Interviewer: One lysine on a strand of the target meets a glutamate, a phenylalanine and a tyrosine of the starting antibody all at once. The target is a DUF1653 domain-containing protein from Cetobacterium, and the binder is an Fv.

Target sequence: MNKNLWKNNKNSKLYEVLNYNILNCTNEQDGQIMYLYRVFSEEVLDSEGNEKLFVRSEDEFKTKFTKYSL

Starting binder: VH: QVQLQQSGAELVKPGASVKLSCKASGYTFTDYFMHWVKQRPGQGLEWIGEIAPGEGVTNYNQIFEGKATLTVDKSSTTAYLQLSSLTSEDSAVYYCARIDSPILTIAYWGQGTSVTVSS VL: DIVMTQSPSSLTVTAGEKVTMTCKSSQSLLVSRLKKNFLTWYQQIPGQPPKLLIYWASKRYSGVPDRFTGSGSGTDFTLTISSVQAEDLAVYYCQNVYDPPYTFGVGTKLELK

Predicted structure:
Amino acid sequence: MNKNLWKNNKNSKLYEVLNYNILNCTNEQDGQIMYLYRVFSEEVLDSEGNEKLFVRSEDEFKTKFTKYSL
Amino acid sequence: QVQLQQSGAELVKPGASVKLSCKASGYTFTDYFMHWVKQRPGQGLEWIGEIAPGEGVTNYNQIFEGKATLTVDKSSTTAYLQLSSLTSEDSAVYYCARIDSPILTIAYWGQGTSVTVSS
Amino acid sequence: DIVMTQSPSSLTVTAGEKVTMTCKSSQSLLVSRLKKNFLTWYQQIPGQPPKLLIYWASKRYSGVPDRFTGSGSGTDFTLTISSVQAEDLAVYYCQNVYDPPYTFGVGTKLELK
Repeated sequence: MNKNLWKNNKNSKLYEVLNYNILNCTNEQDGQIMYLYRVFSEEVLDSEGNEKLFVRSEDEFKTKFTKYSL
Repeated sequence: QVQLQQSGAELVKPGASVKLSCKASGYTFTDYFMHWVKQRPGQGLEWIGEIAPGEGVTNYNQIFEGKATLTVDKSSTTAYLQLSSLTSEDSAVYYCARIDSPILTIAYWGQGTSVTVSS
Repeated sequence: DIVMTQSPSSLTVTAGEKVTMTCKSSQSLLVSRLKKNFLTWYQQIPGQPPKLLIYWASKRYSGVPDRFTGSGSGTDFTLTISSVQAEDLAVYYCQNVYDPPYTFGVGTKLELK
């Protein structure tokens, strides 16, 4: 079963979490667990042609996304 | 074996509300989104919405917002569809359905519940 | 919303004939990362719930006879029944499973002469 797909609660689109264990090292957020994720259905590119990746804290991610069983 | 057992036929008056049930068995209820689908006589299928049973998070087709409300009772592994302010256009068969997660599509259907709205 | 257009609305054929029906979507249903089209075909025999036939546009679900073939990509999809049997009399629906709302086509009704 693929545990890496989550549905965004607002837009209902699927996202893929690439890494569940990224640490925030910014002073006031030091040690906070971050999720690295991307749009699942397509490649979304930034202004330099690289795949657009997103980072959000574990707590906020779980509030805004619902795990999607695959 | 996955089973979705729906409640019996409803005969209701215009302006009333009705709450339809879908009892799930044969799998872990909170692991899979539940979908609801409407089928009017002589017409095709319309997707109403989906609910994540663990979190209670819903996603509705906008044409059913204000009409349909999806809920669950985890302890009884039962999903519910409530229809409000009934009109003759709500007369239909209503299906609950579950996805097959590896293929990301609906594979398991309840037997359907007929709702007839008449004065 | 993704609009699903099915044609023809009905077919009347003789048992053993090959039939083809189409489904067109208003947007591509191809999930490029997976190289899969999120298009599903269902069969609905009168008085029964829909039954899953084809997923990812071309893959038969378990227990579906091999006379049913799904094909197409992007926006144009086809369901073919190579030799129609009496038990194939039904309405056939396609469904967008790419993005919500997960819309259906209006169906193609298959009848025997």

How does the site look?

Designer: The structures are modelled, so every effect on binding is a prediction too. Numbering is sequential along each chain, with H: for heavy, L: for light and no prefix for the target. That lysine, K7, pairs with H:E50, packs against H:F33 and hydrogen-bonds to L:Y102. CDR-H3 lies against Y68 and L70, while CDR-L1 meets the stretch from R38 to S41.

Interviewer: H:E50, in CDR-H2, makes the salt bridge to K7. What happens with H:E50->Y?

Designer: The mutant comes out far behind the start in the prediction, with no reliable placement on the target. Tyrosine is bulkier and uncharged, so it probably cannot replace the carboxylate as the lysine's partner.

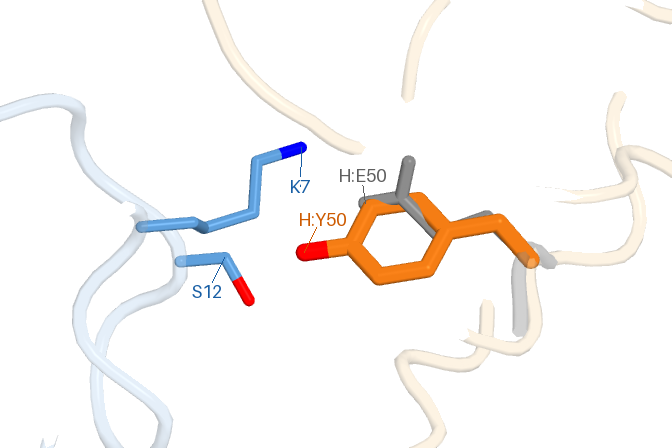
H:E50->Y laid onto the earlier pose near K7 and S12, with the old side chain gray, the new one orange and target residues blue. Throughout, dashed lines are the polar contacts of just the one model drawn; only those that persist from model to model count as bonds in the text.

Interviewer: In CDR-L3, L:P100 rests against S12. What about L:P100->L?

Designer: It is less likely to bind, by the model, and its position is uncertain. Proline restricts the backbone, so it may hold the loop in shape for its neighbours, including L:D99, which pairs with K13.

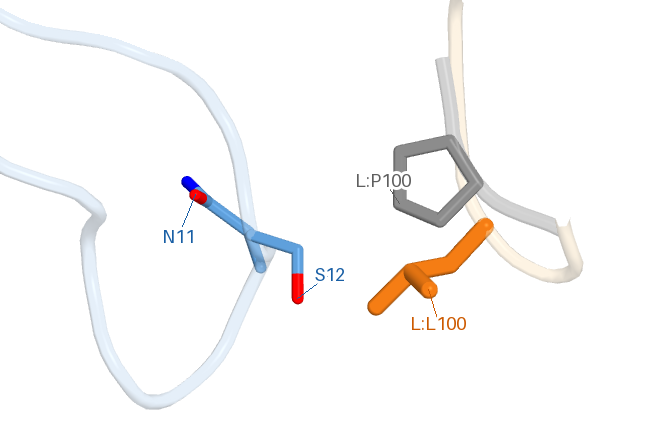
L:P100->L beside N11 and S12.

Interviewer: H:S101, in CDR-H3, only grazes S69 and L70. How does H:S101->L fare?

Designer: That comes out ahead in the prediction and becomes the best design so far. The leucine packs against Y68 and L70. An aromatic ring and an aliphatic side chain offer nonpolar surface, which leucine probably covers better than a small, polar serine.

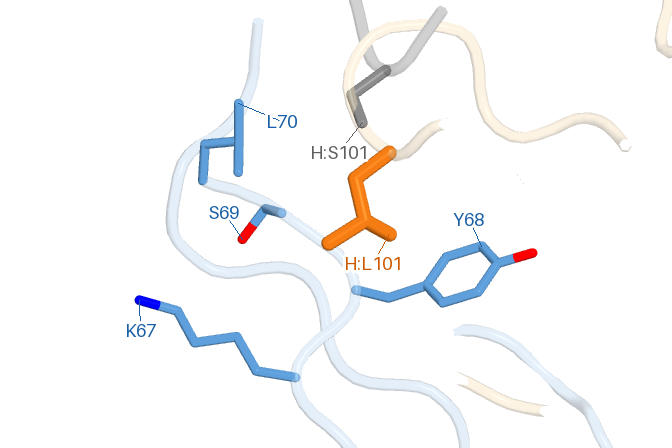
H:S101->L with K67, Y68, S69 and L70.

Interviewer: On that background, take H:I99->V/L:V31->M. The isoleucine contacts Y68, and the valine, in CDR-L1, just brushes S41.

Designer: By the model, this mutant is more likely to bind, and both mutations carry forward. H:V99 still reaches Y68, while L:M31 packs against S41. L:Y98 gains a hydrogen bond to the S41 backbone, and H:E55 loses contact with K64. Methionine's longer reach may help seat the light chain, but neither mutation can be credited separately.

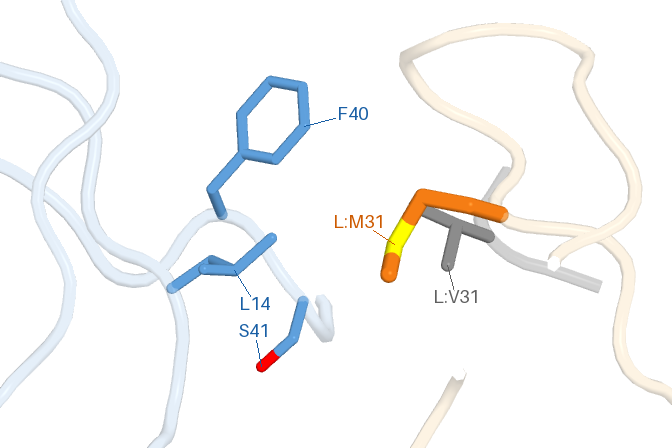
L:V31->M with L14, F40 and S41.

Interviewer: H:L104 is another CDR-H3 residue lying against Y68. What does H:L104->R do?

Designer: It falls far behind the best design so far in the prediction, and no dependable pose emerges. A long, charged side chain is probably hard to accommodate in this nonpolar contact.

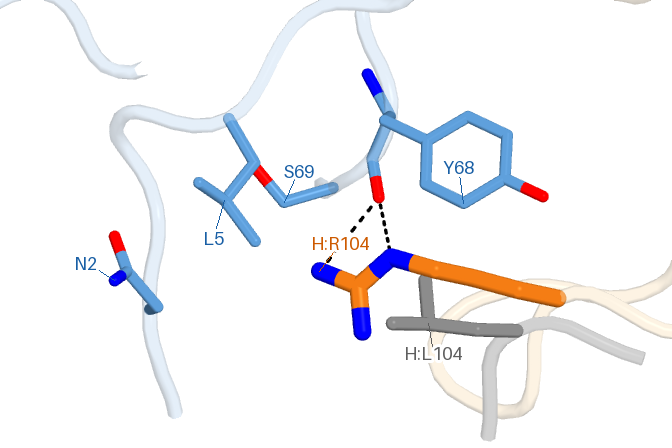
H:L104->R with N2, L5, Y68 and S69.

Interviewer: H:E50 now hydrogen-bonds to S12 as well as pairing with K7. And if it becomes aspartate, H:E50->D?

Designer: The mutant is much less likely to bind, by the model, which cannot place it with confidence. Aspartate keeps the charge but is one carbon shorter. That suggests the carboxylate also needs glutamate's reach to meet its partners.

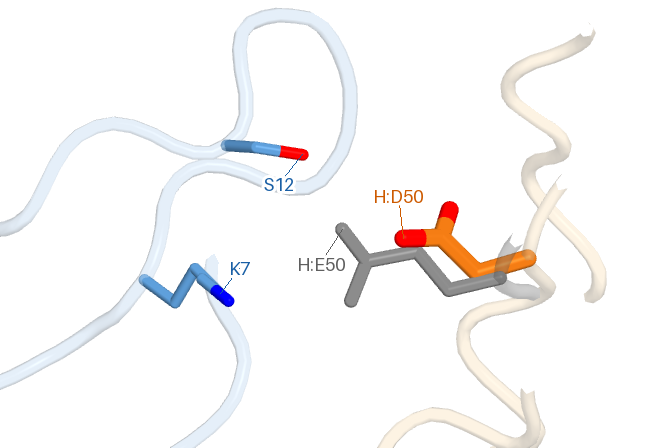
H:E50->D near K7 and S12.

Interviewer: What if the leucine on Y68 becomes serine, H:L104->S?

Designer: The prediction puts it far behind. Serine makes no lasting contact with the target. H:V99 also leaves Y68, H:P102 leaves L70, and L:R33 stops packing on R38. H:E55 picks up K64 and H:N59 bonds to the N9 backbone, apparently without compensating. The leucine may help seat the whole loop.

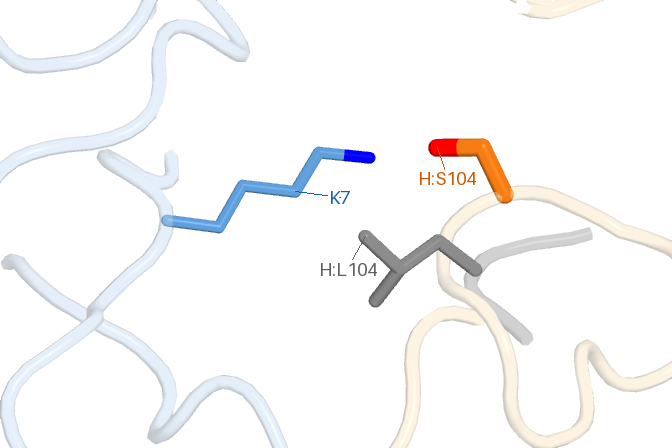
H:L104->S near K7, with the old binder laid onto the new pose.

Interviewer: And H:L104->I, at that same contact with Y68?

Designer: It comes out about level in the prediction, so the leucine stays. Isoleucine also packs on Y68, and H:N59 gains the bond to the N9 backbone. A hydrophobic side chain of the same size seems to serve, despite different branching.

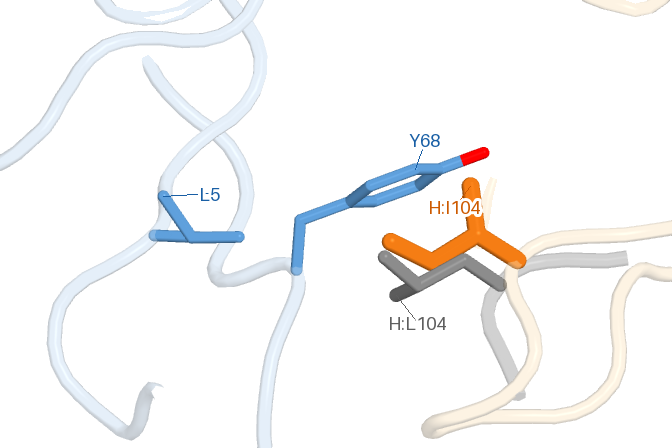
H:L104->I with L5 and Y68.

Interviewer: H:F33, in CDR-H1, lies against K7, N9 and T66, and L:L34 against F40. What comes of H:F33->V/L:L34->R?

Designer: Binding is far less likely, by the model, and there is no trustworthy pose. Valine gives up a broad aromatic face, and arginine brings charge to a hydrophobic contact. Either or both could be responsible.

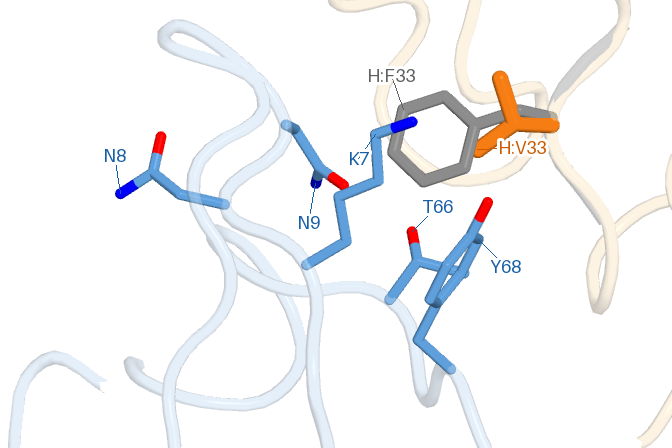
H:F33->V laid onto the earlier pose, with K7, N8, N9, T66 and Y68.

Interviewer: Consider H:L101->P/H:L104->M. Both leucines touch Y68, and H:L101 also touches L70.

Designer: This pair comes out behind in the prediction. Both new residues contact Y68, but the proline misses L70. L:R33 loses its packing on R38 and its bond to the V39 backbone, and L:Y98 its bond to S41, though H:N59 gains the N9 bond. Less coverage of L70 or an altered loop shape may be the cause, but the mutations cannot be separated.

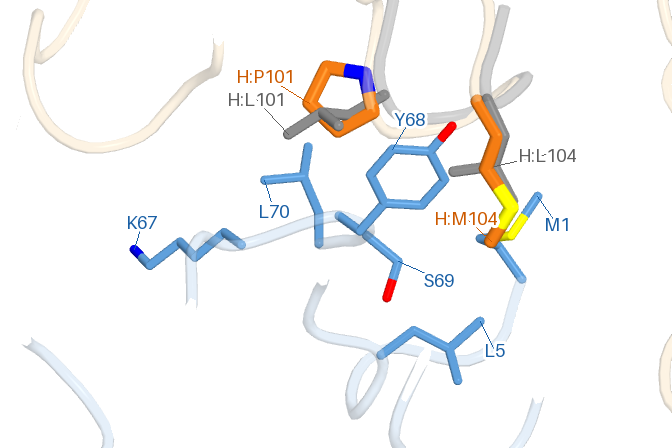
H:L101->P/H:L104->M with L5, K67, Y68, S69 and L70.

Interviewer: What about H:L101->K/H:L104->G, replacing the same leucines on the Y68 and L70 patch?

Designer: The model rates it less likely to bind. The lysine packs on L70 and hydrogen-bonds to the K67 backbone, while glycine hardly reaches Y68. H:V99, H:P102 and L:R33 lose their packing on Y68, L70 and R38 respectively. H:N59 gains the N9 bond, and L:F38 meets L14. Uncovering Y68 probably outweighs these gains. The setback is milder than with serine alone at H:104, so size there is not the whole explanation.

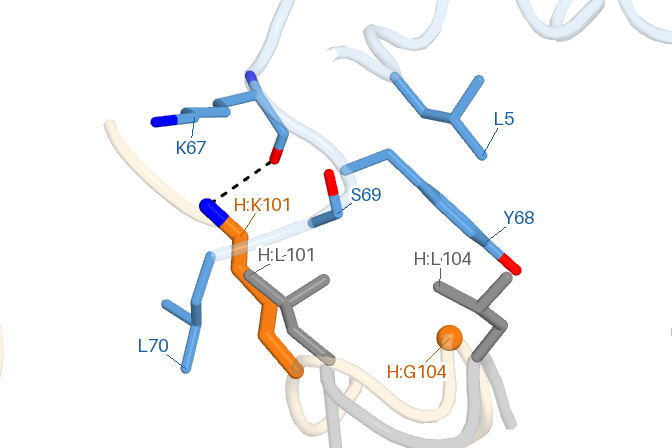
H:L101->K/H:L104->G with L5, K67, Y68, S69 and L70.

Interviewer: Back at the glutamate that holds K7 and S12, how does H:E50->W do?

Designer: Far behind in the prediction, without a settled pose. Tryptophan is large and uncharged. Like tyrosine and aspartate, it cannot put a carboxylate where glutamate does, which is the likely common cause.

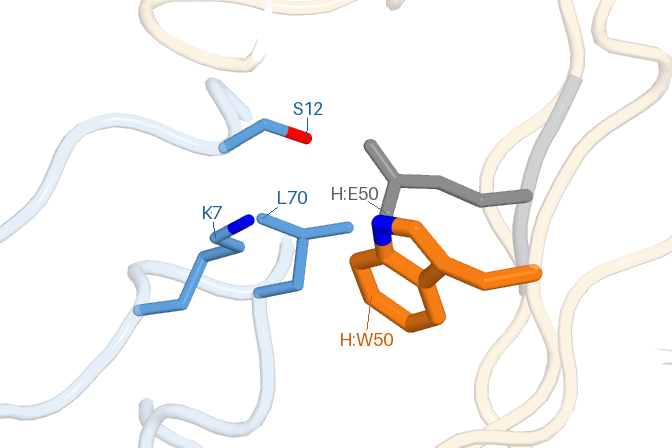
H:E50->W with K7, S12 and L70.

Interviewer: H:N59, in CDR-H2, hydrogen-bonds to S12, and H:L101 covers Y68 and L70. What does H:N59->L/H:L101->M give?

Designer: A mutant much less likely to bind, by the model. H:L59 only skims K10, N11 and S12, and H:M101 keeps Y68 but not L70. L:Y102 gains a bond to S12, while L:R33 and L:Y98 lose their bonds to the V39 and S41 backbones. Leucine's side chain cannot hydrogen-bond to this polar loop, which may matter, but so may the lost L70 contact.

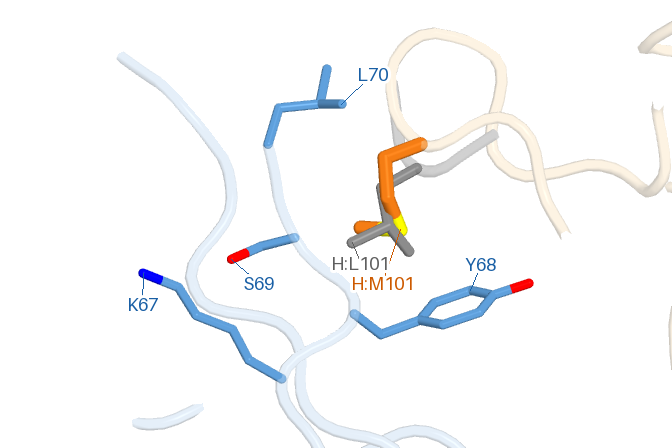
H:L101->M with K67, Y68, S69 and L70.

Interviewer: L:R33, in CDR-L1, sits close to the like-charged R38. It packs on R38 and F40, bonds to the backbone of V39 and F40, and forms a salt bridge with E51. What happens with L:R33->G?

Designer: It ends up behind in the prediction. Glycine retains only a faint touch on F40, and L:Y98 loses its S41 bond. New contacts appear between H:E55 and K64, H:N59 and N9, and L:L34 and M1. The arginine's interactions seem to be worth more than any repulsion from R38 costs.

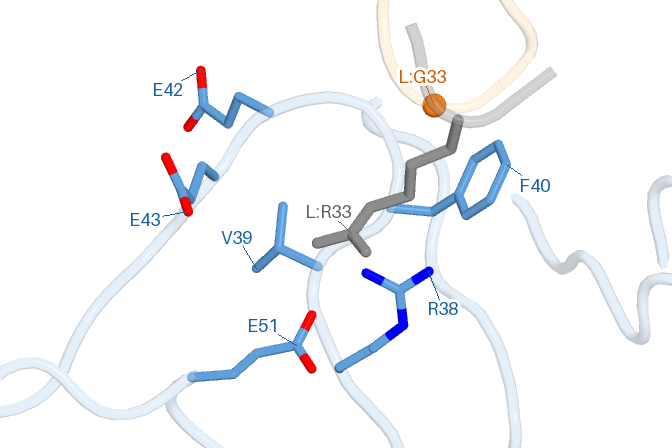
L:R33->G with R38, V39, F40, E42, E43 and E51.

Interviewer: Take H:E50->D/H:V99->T, where the glutamate meets K7 and S12 and the valine meets Y68.

Designer: By the model, it is far less likely to bind, and its placement is unreliable. Aspartate alone already gives a large setback, so the shorter acid could account for this. Threonine does not rescue it, and its own effect is unknown.

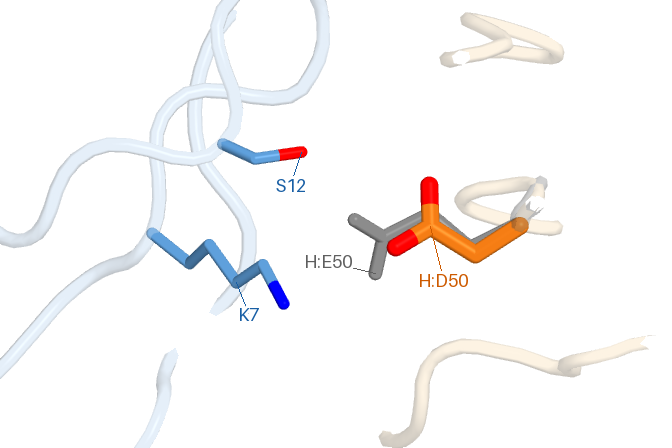
H:E50->D laid onto the earlier pose near K7 and S12.

Interviewer: H:P53, in CDR-H2, has no consistent contact with the target. What about H:P53->V?

Designer: It comes out far ahead in the prediction and is kept. The valine makes no consistent contact either, but H:F33 now packs on Y68, a contact it also has in the starting design. Replacing proline may let the neighbouring loops settle differently, though the contacts alone do not explain so large a gain.

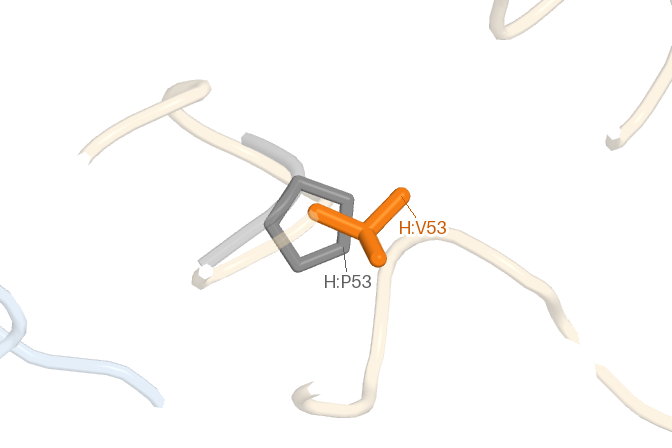
H:P53->V, with no target residue close enough to be drawn.

Interviewer: Which design is best overall?

Designer: The one carrying H:P53->V/H:I99->V/H:S101->L/L:V31->M. It is far more likely to bind than the start, by the model, and its interface is confidently predicted.

Final binder: VH: QVQLQQSGAELVKPGASVKLSCKASGYTFTDYFMHWVKQRPGQGLEWIGEIAVGEGVTNYNQIFEGKATLTVDKSSTTAYLQLSSLTSEDSAVYYCARVDLPILTIAYWGQGTSVTVSS VL: DIVMTQSPSSLTVTAGEKVTMTCKSSQSLLMSRLKKNFLTWYQQIPGQPPKLLIYWASKRYSGVPDRFTGSGSGTDFTLTISSVQAEDLAVYYCQNVYDPPYTFGVGTKLELK

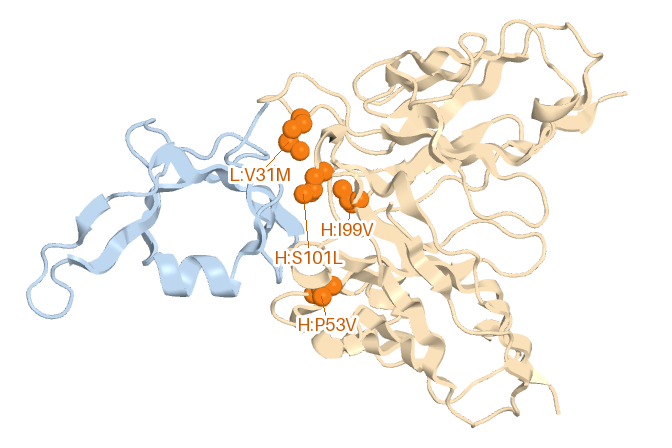
The whole final complex, with the target pale blue, the binder pale orange and side chains that differ from the start as orange spheres.

Interviewer: So what does this target want from a binder?

Designer: The predictions favor glutamate at H:50, facing K7 and S12, and hydrophobic cover over Y68 and L70, with leucine at H:101 and leucine or isoleucine at H:104. They favor arginine at L:33 for E51 and the nearby backbone, proline at L:100, and valine at H:53, away from the contact surface.

Support for H:V99 and L:M31 comes only from their joint mutation. The case for keeping aromatic H:F33, hydrogen-bonding H:N59 and hydrophobic L:L34 likewise rests on double mutants.

The predictions argue against a shorter acid or an aromatic ring at H:50, a charged or small polar residue at H:104, and stripping away L:R33 just because another arginine is near.